# Mutations in a minibinder against a FeoA-like protein

The target was the ferrous iron transporter FeoA-like domain-containing protein from Bacillota.

Target sequence: MVQPWNLAALGEGESGYVISVSTHPALKHRLEDLGLIPGTRVTCMARSPAGDPCAYLIRGALIALRQADAREIALRPAQEWRG

Starting binder sequence: SDEEIKKYKEAFEQYSEEQKEAIRLFKKVLRRLKGPEEKEVTEEEKEVIRRVKRLFPTDEGFEKVFFSVVATLRKEDGPDFFVMPRKNWRVIMN

A model of the two together, with the target as the first chain:
């Protein structure tokens, strides 16, 4: 793996693992309460045709996030976790 | 955003009366099912979902309606994001 991905970069059906959540503190806290923490697997379930918001699966919950917020969630590609 | 809501409202006025009614019912279903708590989807609610899929038969068309309603609910209710359990998502998307 060479380039950091972020949640906004996932295509439909793609998954990654959270490296960090750098959204503003109130949103970060809520996302962490849902389990969006380093090491958590996240999958893009649907991308809005209008471009905002997009739907992501996190620990059994579907969350619709704006792309501006999704860009602040760094991911690693799923292949890097095949150890 | 206000612009996304404006575009949705303009598109909504051009839908057929049957499409408009289905969307109004779908919004009520999504309002009840949103949140972190699992709720059983009623047979009546499943029928509303099937009706919307029939009236907007492409995946893209259905998703456009779904995300437009989600955006409306986020603005009305004031949360930073829309959340729903995976079980309920599967009923909606399958």

All structures and binding effects described here were predicted by computation, and none was measured.

## Step 1: Phe67Val

Phe67, in the binder's fourth helix, had no assignable contacts, because the starting design could not be placed reliably on the target. When valine was put there, predicted affinity fell. The variant had no reliable placement either, so contacts could not explain the loss. The start remained the running best.

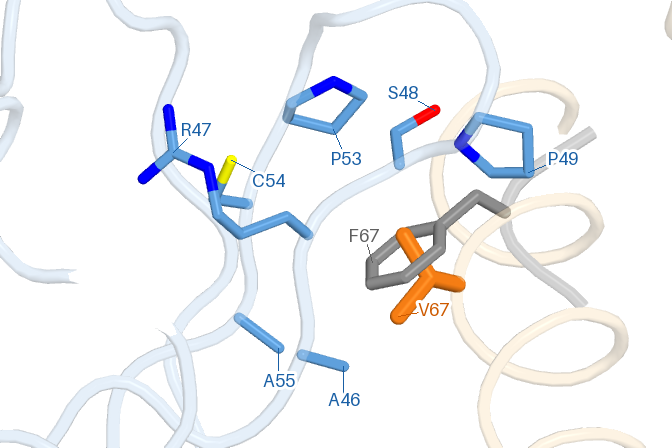
Phe67Val is shown near target Ala46, Ser48 and Pro53, with the old side chain gray, the new one orange and target residues blue. Dashes in these pictures mark polar contacts in a single prediction; the text goes by what most predictions agree on, which may be fewer bonds.

## Step 2: Trp89Phe

Trp89, in the binder's fifth helix, likewise had no known partners. The modelled interaction was essentially undisturbed by a change to phenylalanine. With the placement still uncertain, this said little about ring size, and the mutation was not kept.

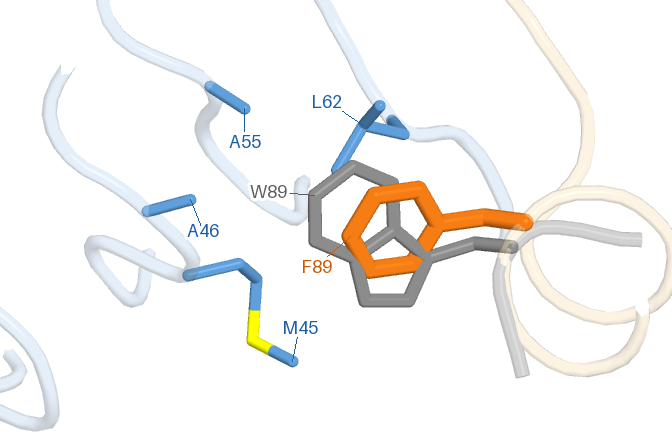
Trp89Phe is shown with target Met45, Ala46, Ala55 and Leu62.

## Step 3: Pro85Ser

Pro85 sat in the binder's strand, its contacts also undefined. The way I saw it, Pro85Ser was a large gain for predicted binding. The binder now took a definite position, although Ser85 only grazed target Gly60 and Ala61. The benefit probably came through the backbone: proline lacks an amide hydrogen and restricts backbone angles, so removing it may have let the strand pair with the target. This variant became the running best.

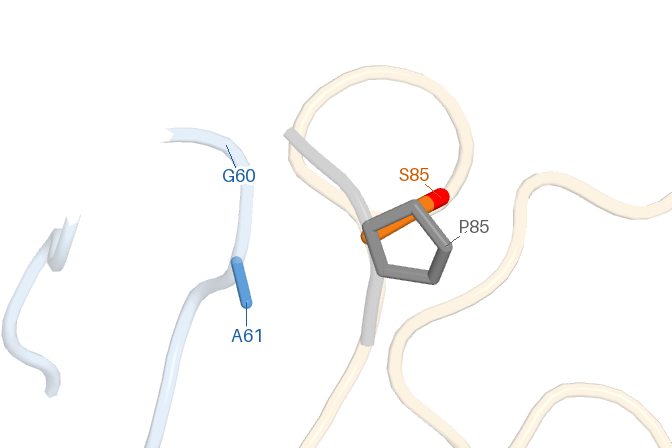
Pro85Ser is shown with target Gly60 and Ala61.

## Step 4: Val83Trp

Here tryptophan was examined in place of Val83, a binder strand residue resting against target Leu34 and Ile63. Predicted binding was greatly diminished, and the mutation was dropped. The complex lost its defined arrangement, suggesting that the bulky indole did not fit where valine had.

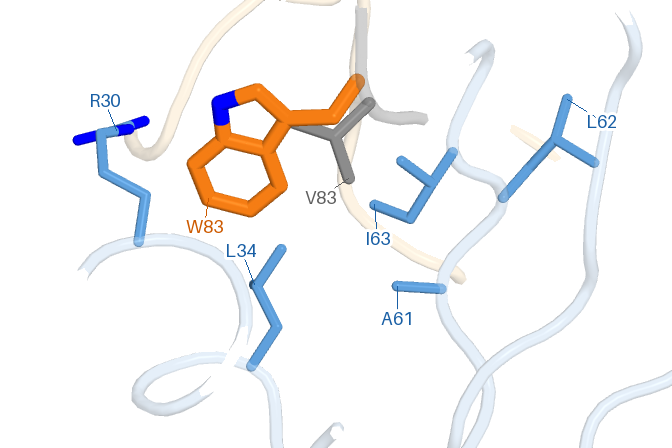
Val83Trp is shown with target Arg30, Leu34 and Ile63.

## Step 5: Phe82Leu

Phe82, also in the binder's strand, shared a backbone hydrogen bond with target Ala64. With leucine in place, computed binding was far weaker than for the running best, so phenylalanine stayed. No dependable placement remained. A backbone bond alone could not explain this, but the ring may have helped hold the binder's strand in shape.

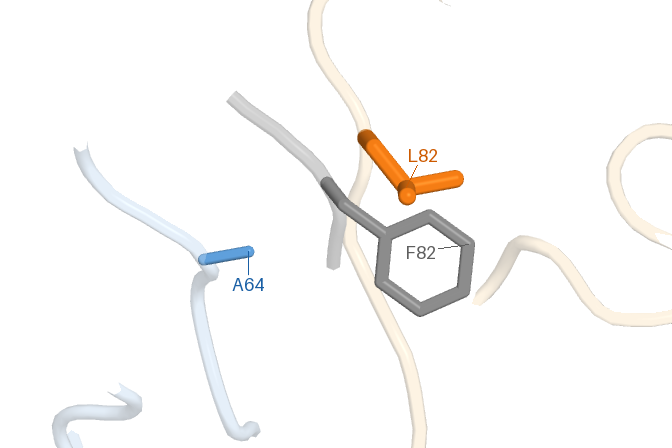
Phe82Leu is shown with target Ala64.

## Step 6: Trp89Ala

In the running best, binder Trp89 lay against target Leu62. When alanine was put there, predicted affinity fell, and the mutation was discarded. Ala89 still reached Leu62, but contacts shifted elsewhere. Binder Phe67 and Arg86 picked up target Cys54 and Gly60, respectively, while binder Pro36 and Glu60 lost target Leu34 and Pro49. The large ring may have helped set how the binder sat.

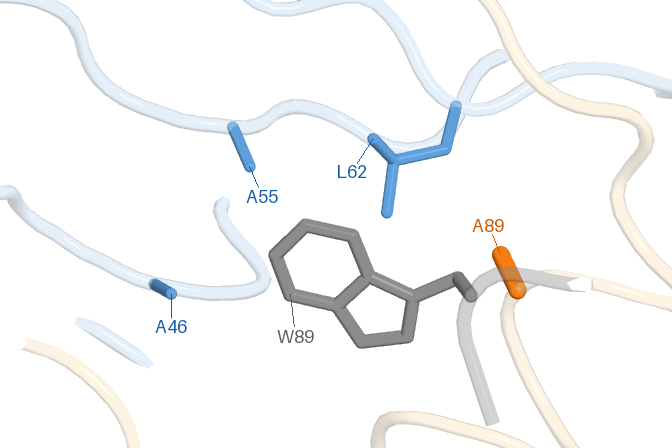
Trp89Ala is shown with target Ala46, Ala55 and Leu62.

## Step 7: Val83Gln

Glutamine replaced binder Val83, the partner of target Leu34 and Ile63. Due to this mutation, the modelled interaction was severely undermined, and valine was retained. The binder again had no settled position. Together with the tryptophan result, this suggested that the site favored a side chain both compact and nonpolar.

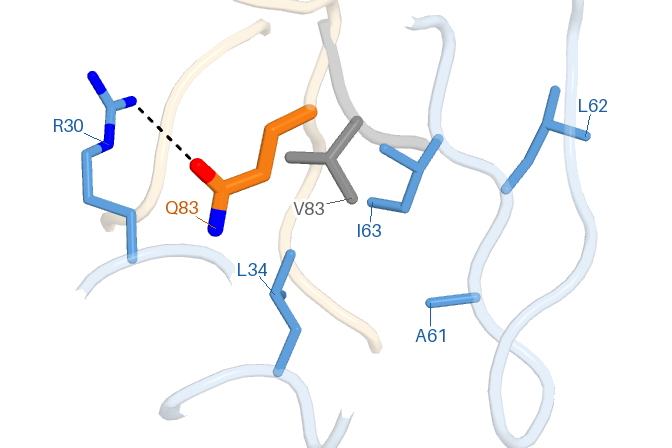
Val83Gln is shown with target Arg30, Leu34 and Ile63.

## Step 8: Glu4His

Glu4, in the binder's first helix, lay near another negative residue, target Asp52. As I read it, Glu4His was a non-event for predicted binding, and it was not kept. Histidine hydrogen-bonded to the backbone of target Ala50 and touched both Ala50 and Asp52. Neither these contacts nor relief of the repulsion seemed to matter much.

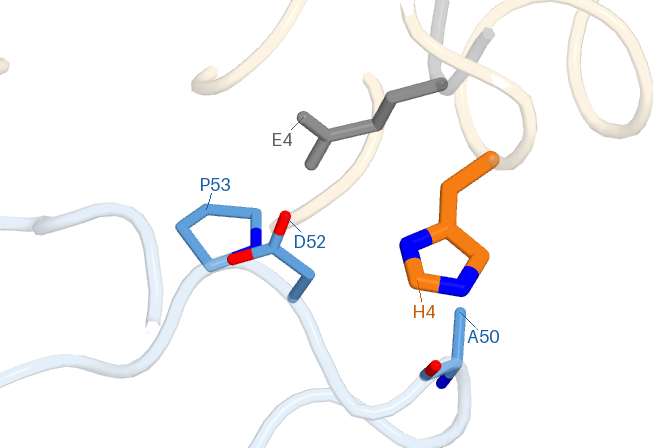
Glu4His is shown with target Ala50, Asp52 and Pro53.

## Step 9: Phe82Ile

Here isoleucine was examined at binder Phe82, whose backbone paired with target Ala64. Computed binding was sharply diminished, and the running best stood. The variant could not be positioned with confidence. Isoleucine is hydrophobic and generally suits strands, so those qualities were apparently no substitute for phenylalanine's size or flat shape.

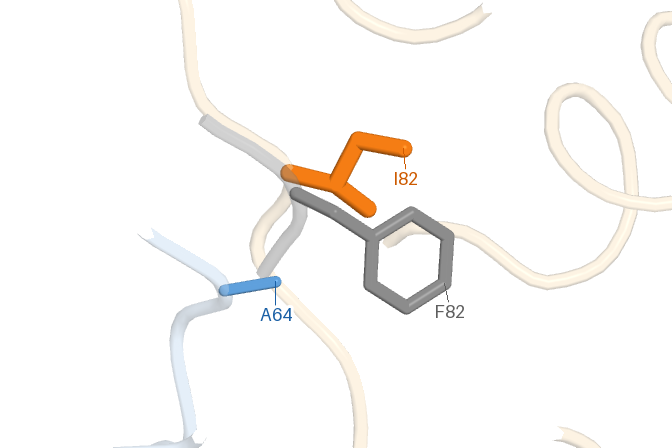
Phe82Ile is shown with target Ala64.

## Step 10: Arg74Gln

Arg74, in the binder's fourth helix, leaned on target Arg66 despite their shared positive charge. With glutamine in place, predicted binding was about the same as for the running best. Gln74 hydrogen-bonded to the backbone of target Ala64, and binder Phe67 gained contact with target Cys54. The new interactions may simply have offset the lost packing, and arginine stayed.

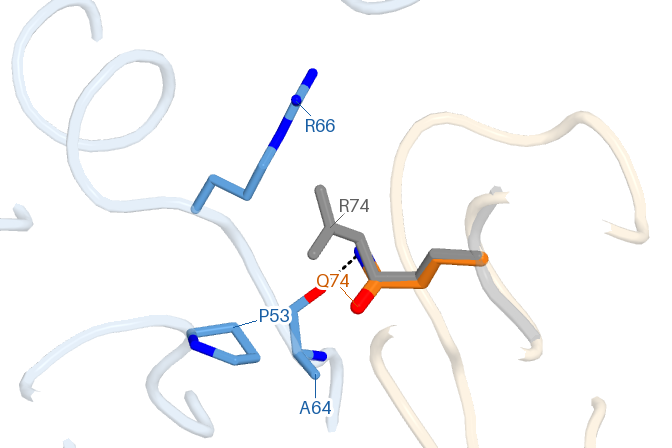
Arg74Gln is shown with target Pro53, Ala64 and Arg66.

## Step 11: Phe81Tyr

Phe81, in a binder loop, nestled among target Leu27, Arg30, Leu31, Leu34, Ile63 and Leu65. When tyrosine was put there, predicted affinity fell, so the mutation was left behind. Tyr81 no longer touched Leu31 or Leu65. Its hydroxyl was probably unwelcome in this largely hydrophobic pocket and kept the ring from seating fully.

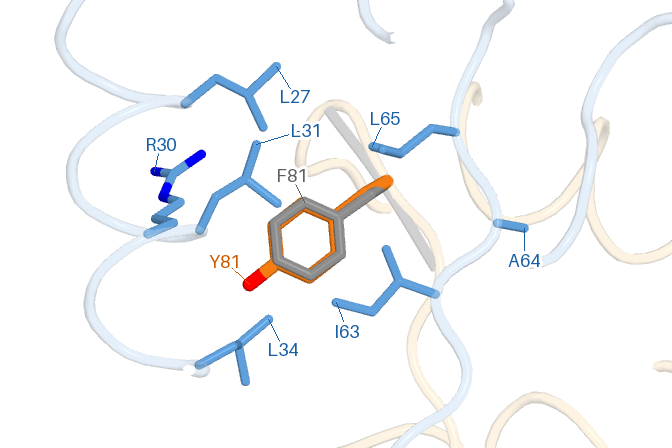
Phe81Tyr is shown with target Leu27, Arg30, Leu31, Leu34, Ile63 and Leu65.

## Step 12: Glu60His

Glu60, in the binder's fourth helix, touched target Pro49. The modelled interaction was largely undisturbed by a change to histidine, which was not adopted. His60 made no lasting target contact, while binder Lys64 met target Pro49 and binder Pro79 met target Arg30. The glutamate's contact therefore seemed replaceable.

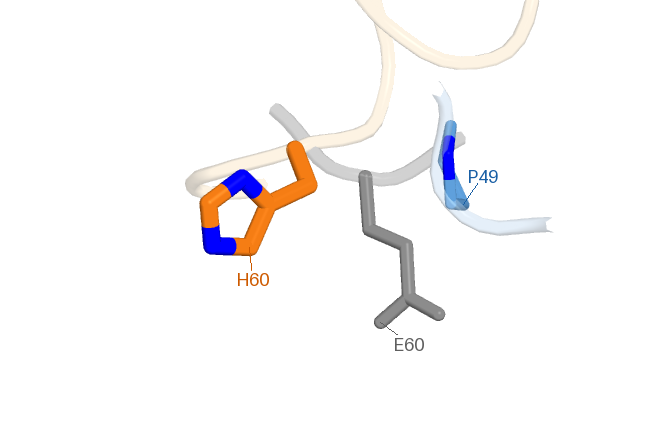
Glu60His is shown with target Pro49.

## Step 13: Pro79Asp

Pro79, in the binder loop before the strand, only brushed target Arg30. To my eye, Pro79Asp was a large gain for predicted binding. Asp79 formed a salt bridge with Arg30, and neighboring binder Asp80 gained one with target Arg66. Matching charges probably helped, and removing proline may also have freed the loop to reach both arginines. This variant, which retained Ser85, became the running best.

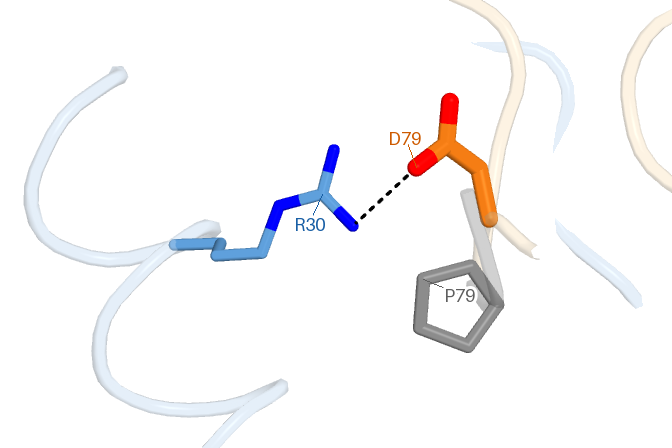
Pro79Asp is shown with target Arg30.

## Step 14: Phe67Tyr

Here tyrosine was examined at binder Phe67, which by now covered target Ala46, Ser48, Pro53, Cys54 and Ala55. Predicted binding was greatly diminished, and the mutation was rejected. Tyr67 kept only Ser48. Binder Asp80 lost its bridge to target Arg66 and binder Trp89 lost target Met45, although binder Arg86 gained target Leu62. The snug site apparently could not accommodate a hydroxyl without disturbing the wider interface.

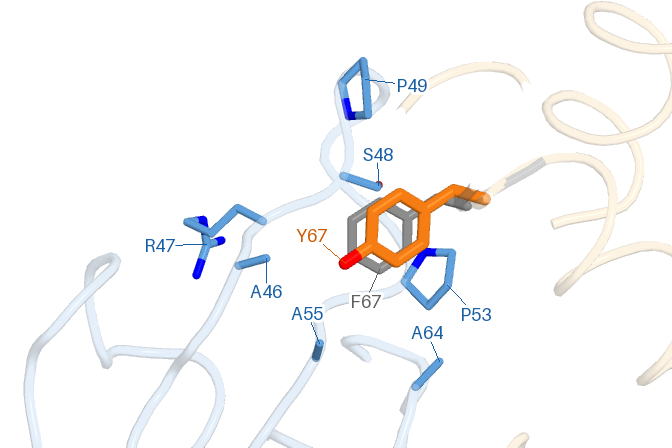
Phe67Tyr is shown with target Ala46, Ser48, Pro53 and Ala55.

## Step 15: Phe82Arg

Arginine replaced binder Phe82, whose backbone was still bonded to target Ala64. Due to this mutation, the computed interaction was badly undermined, and phenylalanine stayed. As with leucine and isoleucine, no reliable complex emerged. This fitted a structural role for the ring, though the target contacts did not establish one.

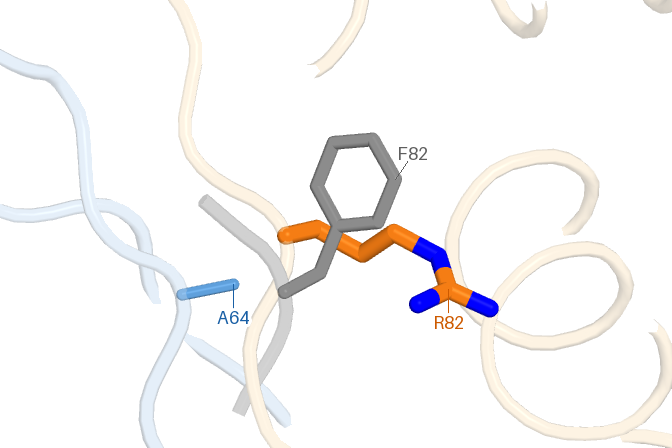
Phe82Arg is shown with target Ala64.

## Step 16: Arg74Lys

Binder Arg74 still rested against target Arg66. The way I saw it, Arg74Lys was a large loss for predicted binding, and it was not kept. Lysine preserved the like-charge pairing without the packing, and binder Asp80 lost its salt bridge to Arg66. Arg74 may have helped position the target arginine for that bridge. Glutamine had been tolerated, but it was uncharged and was tried before the bridge existed.

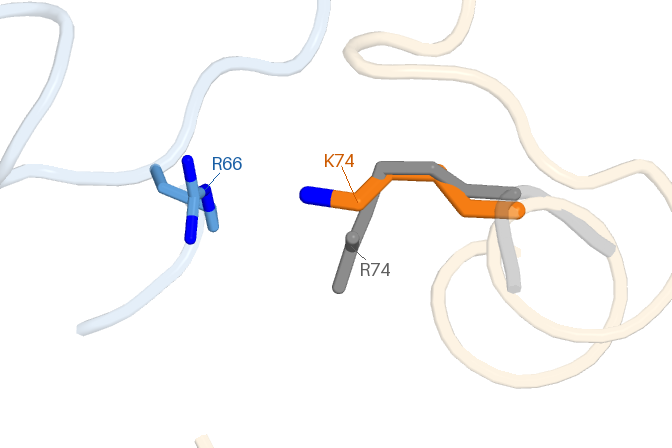
Arg74Lys is shown with target Arg66.

## Step 17: Arg86Glu

Arg86, in the binder's fifth helix, touched target Leu57 and shared a backbone hydrogen bond with target Gly60. With glutamate in place, predicted binding was stronger than for the running best. Glu86 kept both interactions and also packed against Gly60. Its shorter side chain or reversed charge may have suited the site, but so small a contact change left the reason uncertain. The mutation joined the running best.

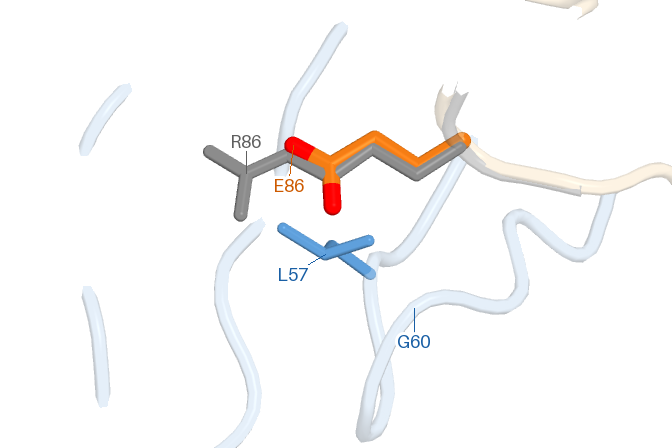
Arg86Glu is shown with target Leu57 and Gly60.

## Step 18: Glu4Leu

Here leucine was examined at binder Glu4, which now lay against the similarly charged target Asp52. Modelled binding was essentially unaffected, so glutamate remained. Leu4 only skimmed target Ala50 and Asp52. Like histidine, it removed the negative charge without benefit, suggesting that this position contributed little.

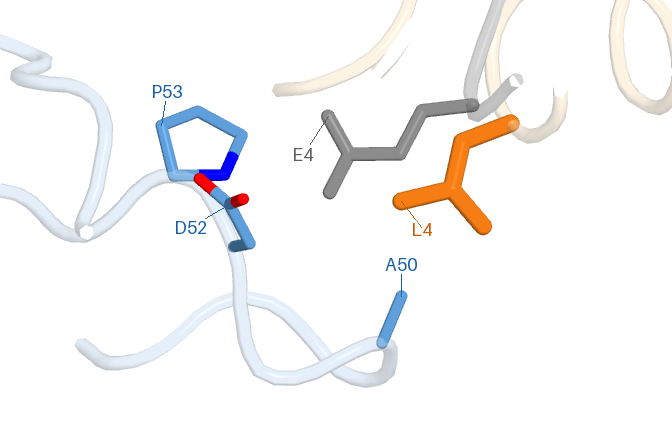
Glu4Leu is shown with target Ala50, Asp52 and Pro53.

## Step 19: Lys64Phe

Lys64, in the binder's fourth helix, contacted target Pro49. When phenylalanine was put there, predicted affinity rose. Phe64 covered both Pro49 and Ala50 of the target. Aromatic rings often stack well on proline, and this nonpolar stretch of loop probably suited a ring better than a flexible, charged chain. The mutation was carried into the running best.

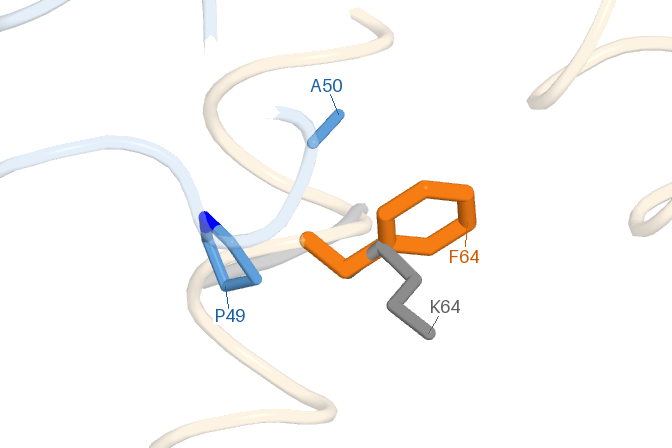
Lys64Phe is shown with target Pro49 and Ala50.

## Lys64Phe+Pro79Asp+Pro85Ser+Arg86Glu

The best design overall carried Lys64Phe+Pro79Asp+Pro85Ser+Arg86Glu. It had a confidently modelled interface and was predicted to bind far better than the start.

Final binder sequence: SDEEIKKYKEAFEQYSEEQKEAIRLFKKVLRRLKGPEEKEVTEEEKEVIRRVKRLFPTDEGFEFVFFSVVATLRKEDGDDFFVMSEKNWRVIMN

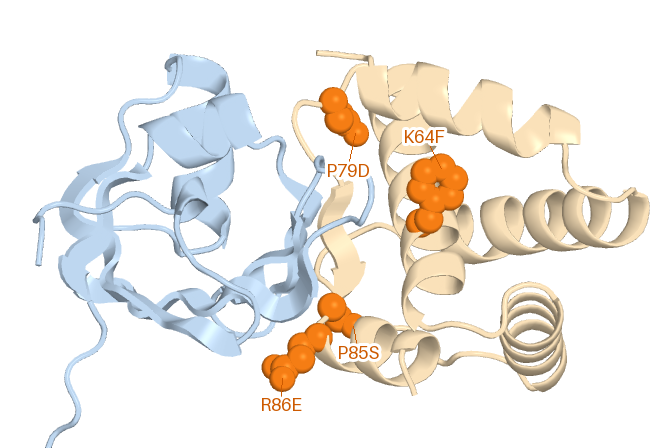
The whole final complex is shown with the target pale blue, the binder pale orange and the side chains that differ from the start as orange spheres.

## What the predictions favored for this target

The predictions favored backbone pairing along the binder's strand and just beyond it, with binder Phe82, Met84 and Glu86 bonding to target Ala64, Leu62 and Gly60, respectively. This segment did far better with serine than proline at position 85, and better with glutamate than arginine at 86. Phenylalanine at 82 far outperformed leucine, isoleucine and arginine.

Around the strand, they favored closely fitted nonpolar side chains. Binder Phe81 filled the target's leucine-rich pocket, Phe67 covered the patch around target Ala46 and Ala55, and Phe64 lay over target Pro49 and Ala50. Compact binder Val83 suited target Ile63, while bulky binder Trp89 suited target Met45 and Leu62.

They also favored acidic residues at binder positions 79 and 80, facing target Arg30 and Arg66, with arginine rather than lysine at binder position 74. Binder positions 4 and 60 were indifferent to the mutations tried. On these predictions, the main things to avoid in the binder were proline at 85, a hydroxyl on the rings at 67 or 81, a bulky or polar residue at 83, and loss of the aromatic side chain at 67, 82 or 89.